User: One residue stands out on this target: a phenylalanine on a helix, touched by more of the binder than any other. I'd like to learn the site by changing the nanobody around it. Here are the sequences, each numbered straight along its chain.

Target, a DUF6794 domain-containing protein from Paenibacillus: MRLRIDSLGGLIDYIIQNELTEKDKEFIVSIKESELIKLHFGLALYIRNNFELTDITKVPNLLKQYYDYKGIEKNSIGELFLHVDDISYDISIIIWERLRQLKA

Starting nanobody: QVQLVESGGGLVQAGDSLRLSCAASGRTISDYSIGWFRQALGKEREFVAVISWSGGYTYYTDSVKGRFTISRDNAKNTVYLQMNSLKPEDTAVYYCARLVGTRFGFQQDPLAFTYWGQGTQVTVSS

Predicted complex (target, then binder):
Amino acid sequence: MRLRIDSLGGLIDYIIQNELTEKDKEFIVSIKESELIKLHFGLALYIRNNFELTDITKVPNLLKQYYDYKGIEKNSIGELFLHVDDISYDISIIIWERLRQLKA
Amino acid sequence: QVQLVESGGGLVQAGDSLRLSCAASGRTISDYSIGWFRQALGKEREFVAVISWSGGYTYYTDSVKGRFTISRDNAKNTVYLQMNSLKPEDTAVYYCARLVGTRFGFQQDPLAFTYWGQGTQVTVSS
Repeated sequence: MRLRIDSLGGLIDYIIQNELTEKDKEFIVSIKESELIKLHFGLALYIRNNFELTDITKVPNLLKQYYDYKGIEKNSIGELFLHVDDISYDISIIIWERLRQLKA
Repeated sequence: QVQLVESGGGLVQAGDSLRLSCAASGRTISDYSIGWFRQALGKEREFVAVISWSGGYTYYTDSVKGRFTISRDNAKNTVYLQMNSLKPEDTAVYYCARLVGTRFGFQQDPLAFTYWGQGTQVTVSS
């Protein structure tokens, strides 16, 4: 499924509410912080492939909100050259954190 | 249409090194996560290592950590598996494939991969 959600918070909420089954959530929450790399090769990959994050020109507002989240100035060297691997991985970590809080 | 071809296998002695290559033809593999699997005679295909699109993220099965290194050269559309300190237990046919994912957590099931190559034999004698 391909769906464009041009909002960082909106995308995260949509995935938690509409894409993850309870079994998916249990698996994600079970990942230890020392093993978060596992999210890169699962949820982050899914996000890139299904939510238009292989081409960041399609999600300019999401990208702006991501820079704000990371504390990255627009004129920082490398800001315009951030790899979508990093962006989707950070989104997946936010989801992991949110799910842990919801399970509490 | 991506076609992946493994090469670099051979017969070596325990303690030796080999470097396997996974070359892509058709389109670039620069936006693909690529993994290596191996299958010993009479056993199921098992995950070995995976590398991200950028090359900045890697993951290895426990039995090869510290001995194997996965890397990529996107200009050559090629992913490498450097295998050091080889053991007889590493004897297998080695396959590379593209990770497409079937679940939201870590994907080490062969069903999460596509574009499987034909494999290259690695034999490690004692």

Advisor: That phenylalanine is F41. The binder's V50, S52, Y57 and Y59 from CDR2, and L99 and F106 from CDR3, all reach it. Beside it lies a polar edge with D85, D86 and H83, and further off a greasy patch with L20, F27, L43 and Y46, where the binder's F104 sits. The structures are predicted, and each verdict on binding comes from scoring those predicted interfaces, not from an experiment.

User: Start in CDR2. S52 touches F41 and hydrogen-bonds to D85. Its neighbour W53 packs against the target's H83 and V84, and its backbone also bonds to D85. Would the S52F+W53Q variant bind the target better or worse than the working design?

Advisor: Far worse, by prediction. The model settles on no reliable placement for either new side chain, so there are no contacts to read. Phenylalanine is much bulkier than serine and can't hydrogen-bond through its side chain, which may be part of it, but the pair doesn't say which swap matters. The working design stays as it was.

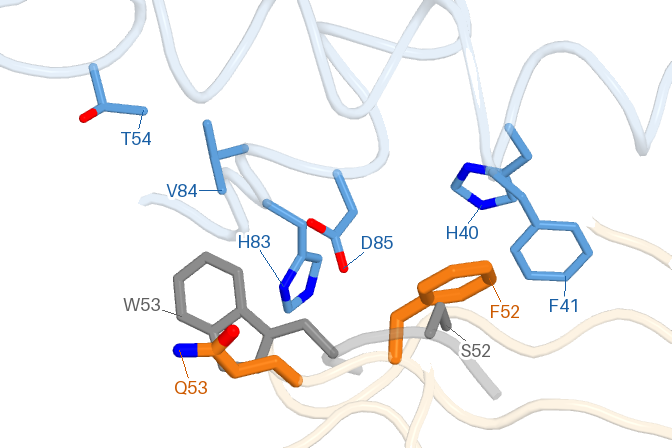
S52F and W53Q near the target's H40, F41, H83, V84 and D85, with the old side chains gray, the new ones orange and the target's residues blue. Dashes in these pictures mark polar contacts in a single prediction; only those that persist from model to model count as bonds in the text.

User: Next, S33G+F104L. S33, in CDR1, only grazes the target's F41 and R48. F104, in CDR3, packs against E19, L20, D24, L43 and Y46, and pairs backbone to backbone with L43. If that variant were made, would it lose grip on the target?

Advisor: Yes, its grip is predicted to loosen. Again neither new residue is placed with confidence, so the contacts can't explain the result. Leucine is greasy but lacks phenylalanine's aromatic ring, and that could matter beside Y46. With S33G in the same variant, it remains a guess. Neither swap is carried forward.

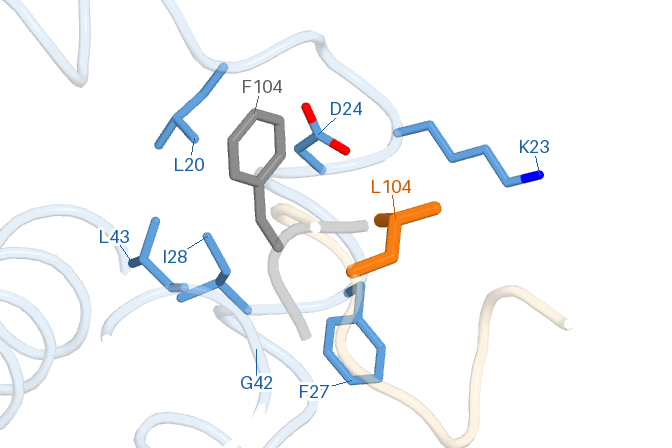
F104L near the target's L20, D24, F27 and L43.

User: Back to S52, with its touch on F41 and its hydrogen bond to D85. If I introduce S52F alone, does binding go down?

Advisor: Yes, it drops, and the predicted loss is large. The new ring has no dependable position in the model. This time the swap stands alone, so the penalty belongs to it. The likely reason is that a large, nonpolar side chain replaces a small one that could bond to D85. S52 stays.

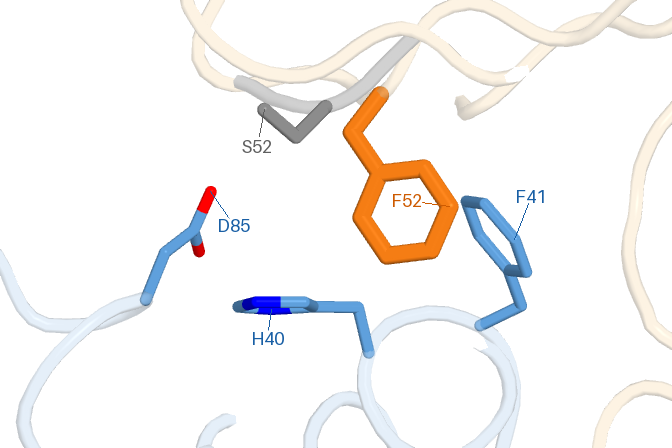
S52F near the target's H40, F41 and D85.

User: Now F104I+G105V in CDR3. F104 has the greasy contacts and the L43 pairing you described, while G105 merely skims F27, K38 and F41 through L43. Does this pair hurt or help the binder's binding to the target?

Advisor: It helps, according to the prediction. I104 still packs against L20, D24, L43 and Y46 and keeps the backbone pairing with L43, giving up only E19. V105 now packs on F27. Elsewhere, S52 gains contact with H40, and G101's backbone bonds to N49. My inference is that valine offers F27 a greasy surface that glycine lacks, though the two swaps weren't separated. Both join the working design.

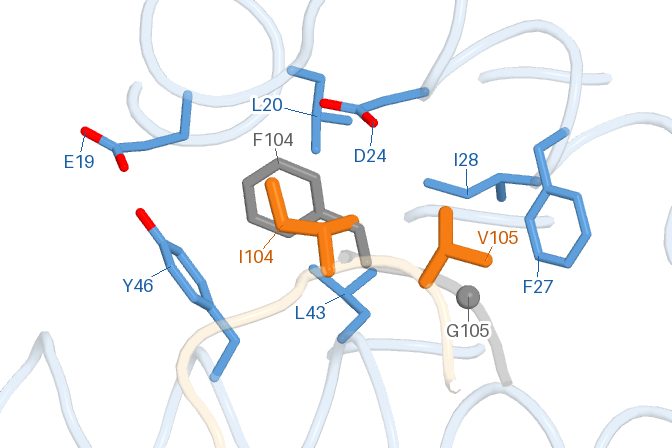
F104I and G105V near the target's L20, D24, F27, L43 and Y46.

User: G56, in CDR2, has no steady contact with the target. G56R: keep or toss, binding-wise?

Advisor: Keep; binding is predicted to improve. R56 forms a salt bridge with the target's D86, and its side chain hydrogen-bonds to the backbone of F81. A positive charge meeting an acid, where there was no side chain before, is the probable reason. The working design now carries R56.

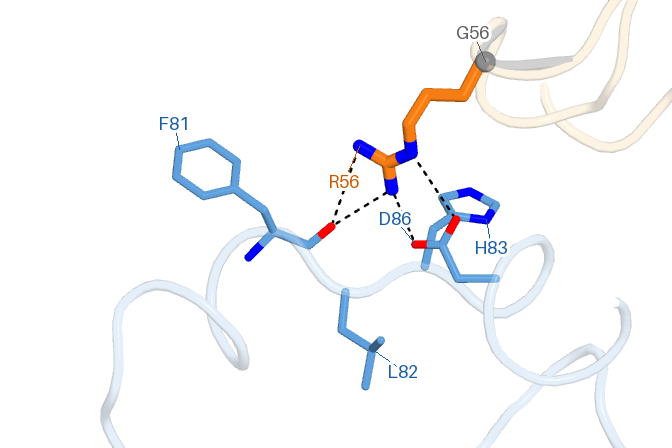
G56R near the target's F81, H83 and D86.

User: W53 again, by itself. It now packs against T54, H83 and V84 of the target, with its backbone still bonded to D85. Does W53R strengthen or weaken the complex with the target?

Advisor: It is expected to weaken it. R53 keeps the backbone bond to D85 but loses the tryptophan's packing, and its positive charge ends up close to the target's R48. Y59 picks up contact with K38, which evidently doesn't compensate. Repulsion between the two arginines is a reasonable suspect. W53 remains.

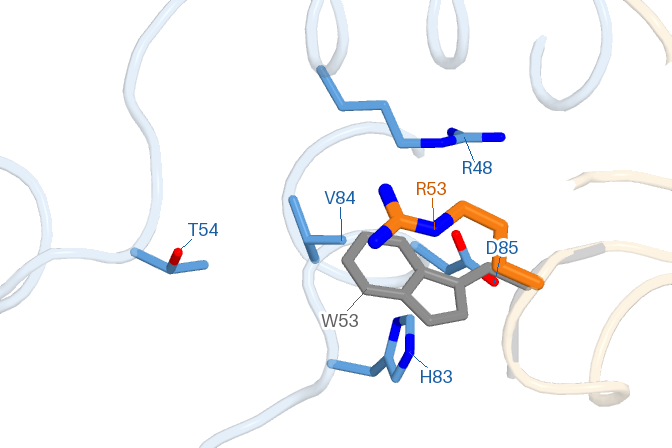
W53R near the target's R48, T54, H83, V84 and D85.

User: V50 packs on F41, and G55 passes close to D85 without a real contact. Both are in CDR2. Would the V50L+G55S variant bind better or worse than the working design?

Advisor: Worse, in the model's estimate. L50 still packs on F41, and S55 makes no steady contact with the target. Those contacts don't account for the loss, and the pair doesn't show which swap is responsible. V50 and G55 are kept.

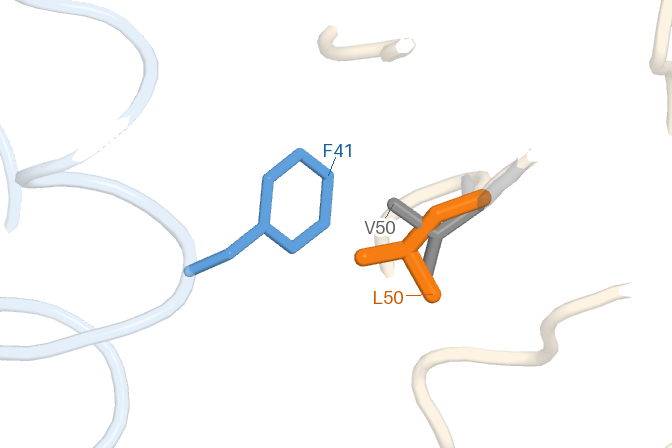
V50L near the target's F41.

User: I51, in CDR2, hardly meets F41, whereas F106, in CDR3, packs on it. If the I51F+F106L variant were made, would it lose grip on the target?

Advisor: Yes, and by a wide margin in the prediction. F51 still only brushes F41, and L106 still packs there. The visible change is at S52, which loses its hydrogen bond to D85. That may contribute, but it seems a thin explanation for so large a drop, and the blame can't be divided. The working design is unchanged.

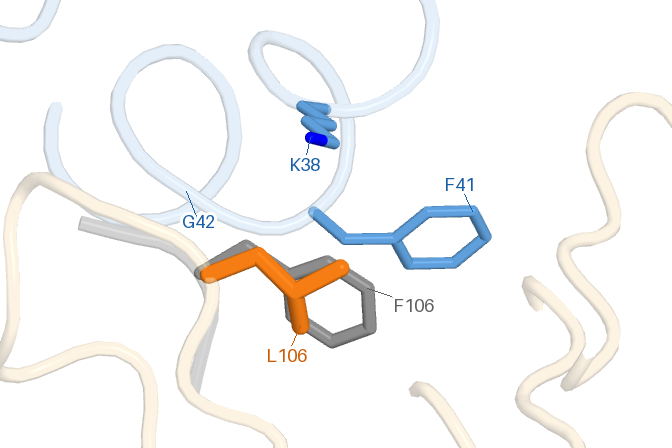
F106L near the target's K38, F41 and G42.

User: What about S33I+R56A? S33 lies near F41, L45 and R48 without packing on them, and R56 holds the salt bridge to D86 and the bond to F81's backbone. If I introduce both, does binding go down?

Advisor: Yes, it's predicted to drop. I33 does gain packing on F41 and L45, and W53 now touches R48. But A56 has no steady contact, so the salt bridge and the F81 bond are gone, and S54 no longer packs on D85. Losing the charge pair with D86 is the likeliest cost, in line with what G56R brought. S33 and R56 stay.

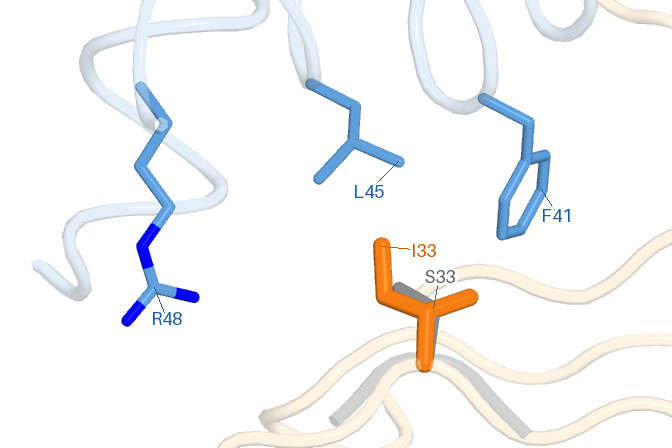
S33I near the target's F41, L45 and R48.

User: Another pair: W53S+T102D. W53 packs on T54, H83 and V84 and bonds to D85 through its backbone. T102, in CDR3, just grazes Y46. Does this hurt or help the binder's binding?

Advisor: It helps, by prediction. S53's side chain hydrogen-bonds to both R48 and D85, and the backbone bond to D85 survives. D31's backbone also bonds to R48, while R56 loses its bond to F81's backbone. D102 still only grazes Y46. The contacts suggest that a small polar residue suits this charged edge, but the variant doesn't isolate S53 from D102. Both are carried forward.

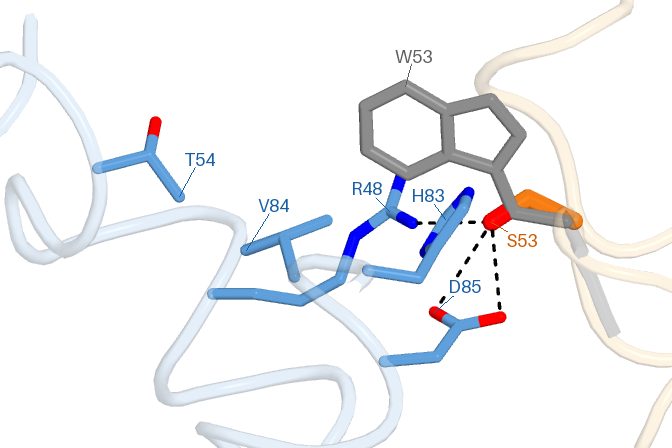
W53S near the target's R48, T54, H83, V84 and D85.

User: T58, in CDR2, comes near I37 and F41 but hardly touches them. T58M: keep or toss, binding-wise?

Advisor: Either; predicted binding is about the same. M58 sits just as loosely beside I37 and F41, so the longer, greasier side chain finds nothing new to hold. The working design keeps T58.

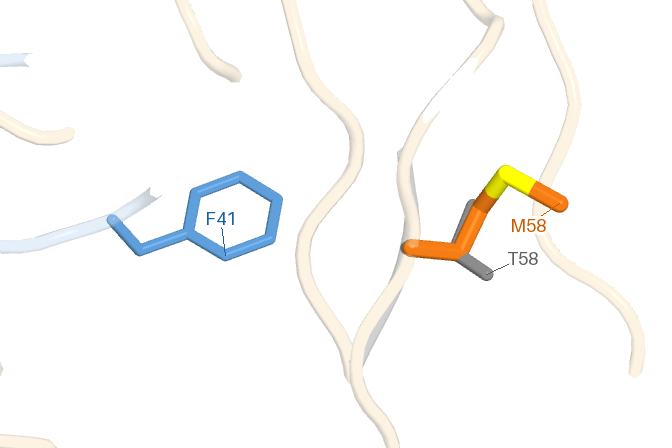
T58M near the target's F41.

User: Consider I51L+D102W. I51 skims F41, and D102 skims Y46. Does the pair strengthen or weaken the complex with the target?

Advisor: It weakens it, with a large predicted loss. L51 sits much as isoleucine did, and W102 finds no steady contact. Two bonds to the target's R48 vanish as well, one from D31's backbone and one from S53's side chain. Those losses fit the direction of the result, though which swap causes them is unclear. Neither is adopted.

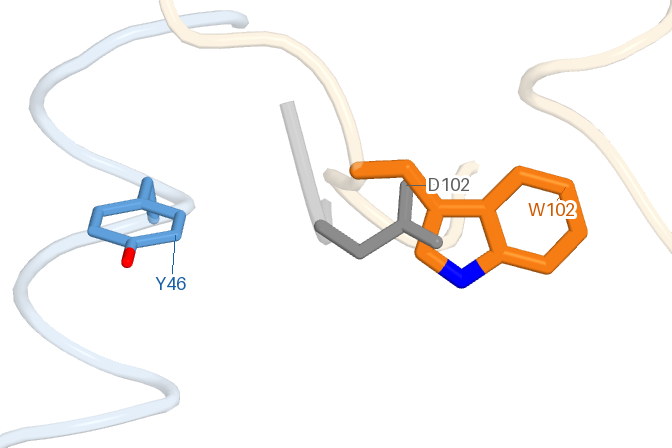
D102W near the target's Y46.

User: S54, in CDR2, packs on H83 and D85, and bonds to D85 through both its side chain and its backbone. Would S54R bind better or worse than the working design?

Advisor: Worse, the prediction says. R54 keeps only the packing on H83. Both of its bonds to D85 go, along with those from S52's side chain and S53's backbone, and V100's backbone lets go of N49. S33 gains packing on F41. An arginine near an acid sounds promising, yet no salt bridge forms here; its size probably disturbs the close fit around D85. S54 stays.

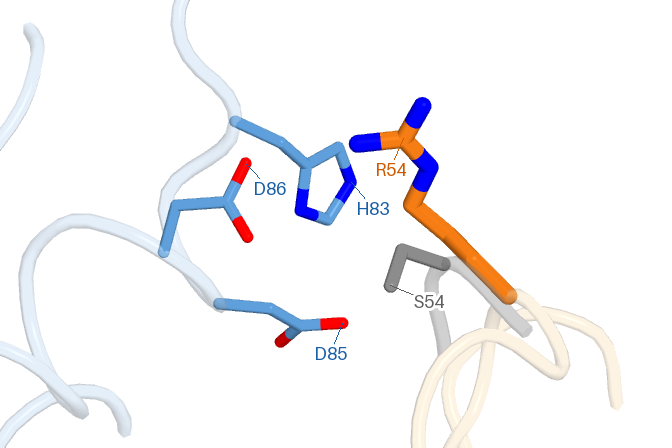
S54R near the target's H83, D85 and D86.

User: S53 now bonds to R48 and D85 with its side chain, and to D85 with its backbone. If S53E were made, would the binder lose grip on the target?

Advisor: No, its grip is predicted to tighten. E53 packs on R48 and forms a salt bridge with it, while keeping the backbone bond to D85. There are costs: its negative charge lies close to D85, D31's backbone loses its bond to R48, and S54 loses its packing on D85. The opposite charge of R48 probably outweighs them. E53 joins the working design.

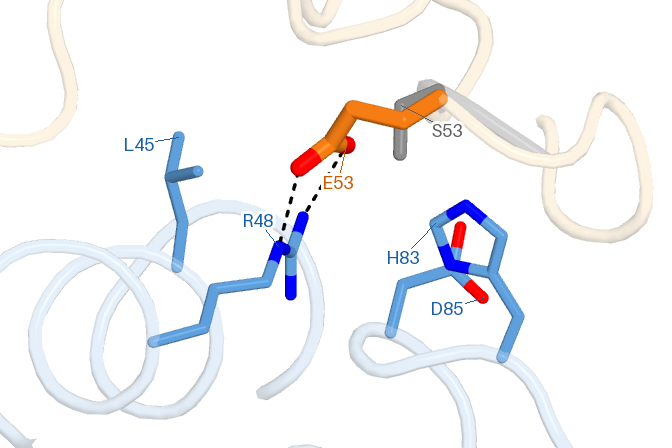
S53E near the target's L45, R48, H83 and D85.

User: Now V50K+V105P. V50 packs on F41, and V105 on F27. If I introduce both, does binding go down?

Advisor: Yes, sharply, by prediction. Oddly, K50 still packs on F41 and P105 on F27, and F106 gains contact with F27. G101's backbone loses its bond to N49. A charged lysine is a doubtful partner for greasy F41, but that is an inference, and proline's share is unknown. Both valines stay.

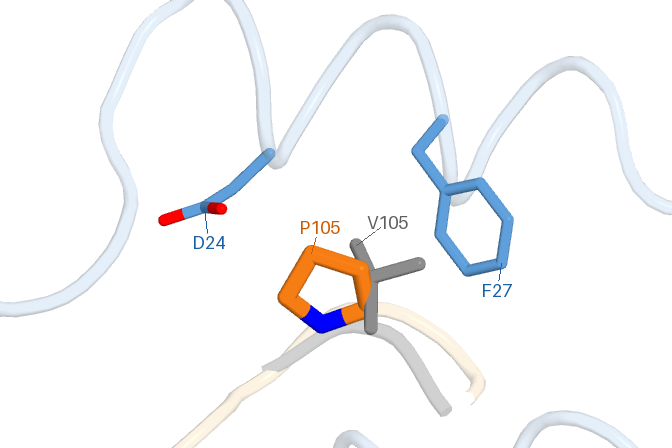
V105P near the target's D24 and F27.

User: And S54G+L99E? S54 packs on H83 and has its two bonds to D85, while L99, in CDR3, packs on F41 and L45. Does this hurt or help binding?

Advisor: It hurts, and the expected loss is large. G54 keeps its backbone bond to D85 but loses the side-chain bond and the touch on H83. E53's backbone bond to D85 goes too. E99 still lies against F41 and L45, where a negative charge is probably a poor match for greasy neighbours. The two effects can't be separated. The working design keeps S54 and L99.

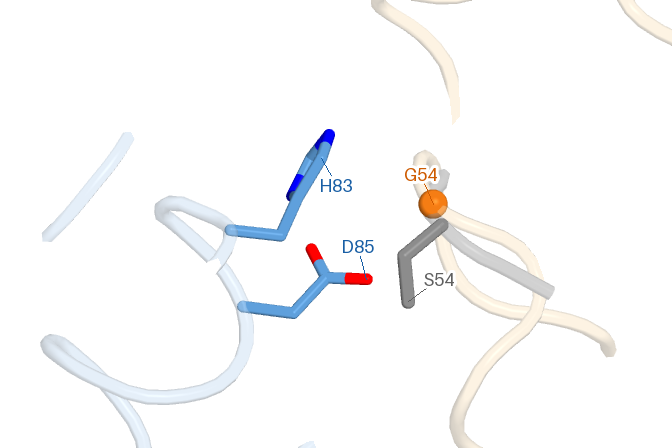
S54G near the target's H83 and D85.

User: D102 still only grazes Y46. D102N: keep or toss, binding-wise?

Advisor: Either; binding is predicted to hold about level. N102 grazes Y46 in the same way. Removing the negative charge changes little, presumably because nothing on the target engages it closely. D102 remains.

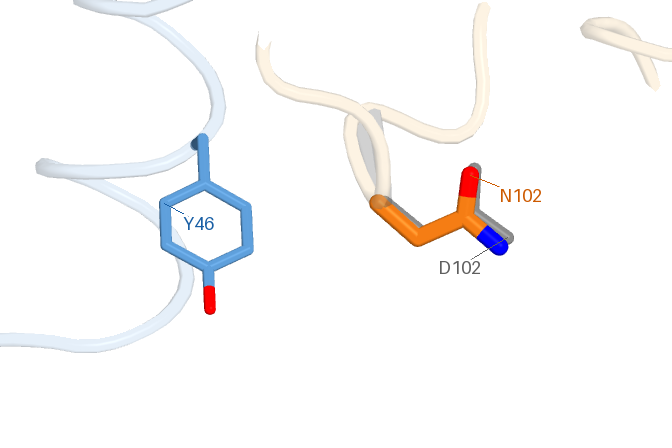
D102N near the target's Y46.

User: V100, in CDR3, bonds to N49 through its backbone. Does V100I strengthen or weaken the complex with the target?

Advisor: Neither, as far as the prediction can tell. I100 makes the same backbone bond to N49. That fits a position whose contact comes from the backbone, so a slightly larger greasy side chain makes little difference. V100 is kept.

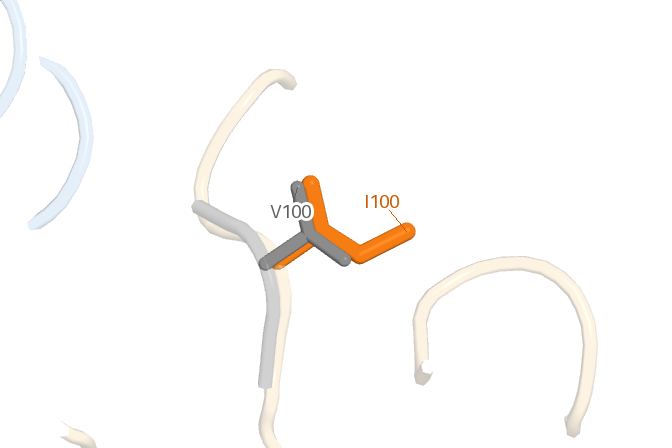
V100I, with no target residue close enough to be drawn.

User: So where does the working design end up?

Advisor: It carries E53, R56, D102, I104 and V105, and it is the best of all these designs, predicted to bind far better than the starting nanobody.

Best design: QVQLVESGGGLVQAGDSLRLSCAASGRTISDYSIGWFRQALGKEREFVAVISESGRYTYYTDSVKGRFTISRDNAKNTVYLQMNSLKPEDTAVYYCARLVGDRIVFQQDPLAFTYWGQGTQVTVSS

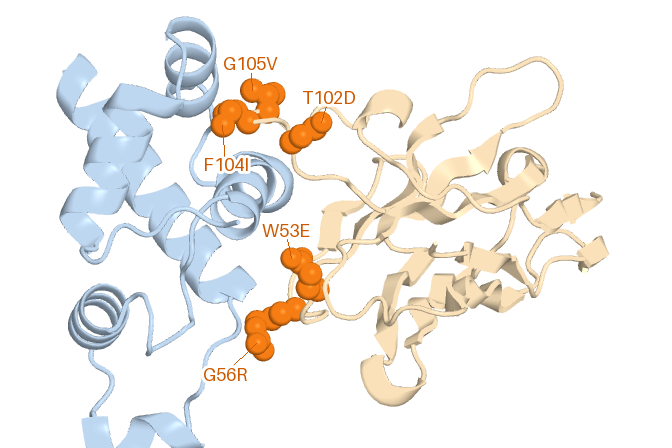
The whole complex, with the target pale blue, the binder pale orange, and the side chains that differ from the start shown as orange spheres.

User: What, then, does this target want from a binder?

Advisor: The predictions favor a greasy centre with a carefully charged rim. Around F41, keep V50, L99 and F106; every variant that changed one of them fell, though always alongside another swap. Y57 and Y59 also hold this centre and were never varied. On the patch formed by L20, F27, L43 and Y46, I104 and V105 did well together.

At the rim, position 52 needs something small and polar: S52F alone was heavily penalised. S54 is best left as serine, since arginine lost its bonds to D85, and glycine, paired with L99E, also fared badly. Position 53 favors an acid facing R48, and arginine there did worse. Position 56 favors arginine facing D86.

Some positions matter less. T58M, V100I and D102N changed almost nothing, although D102W was part of a variant that fell far.

Avoid bulk at 52, positive charge at 53 and, more tentatively, charge at 50 or 99 against the greasy centre. Before adding a charge, check which charge it will face on the target. All of this is what the models expect; whether any of these designs really binds is unknown.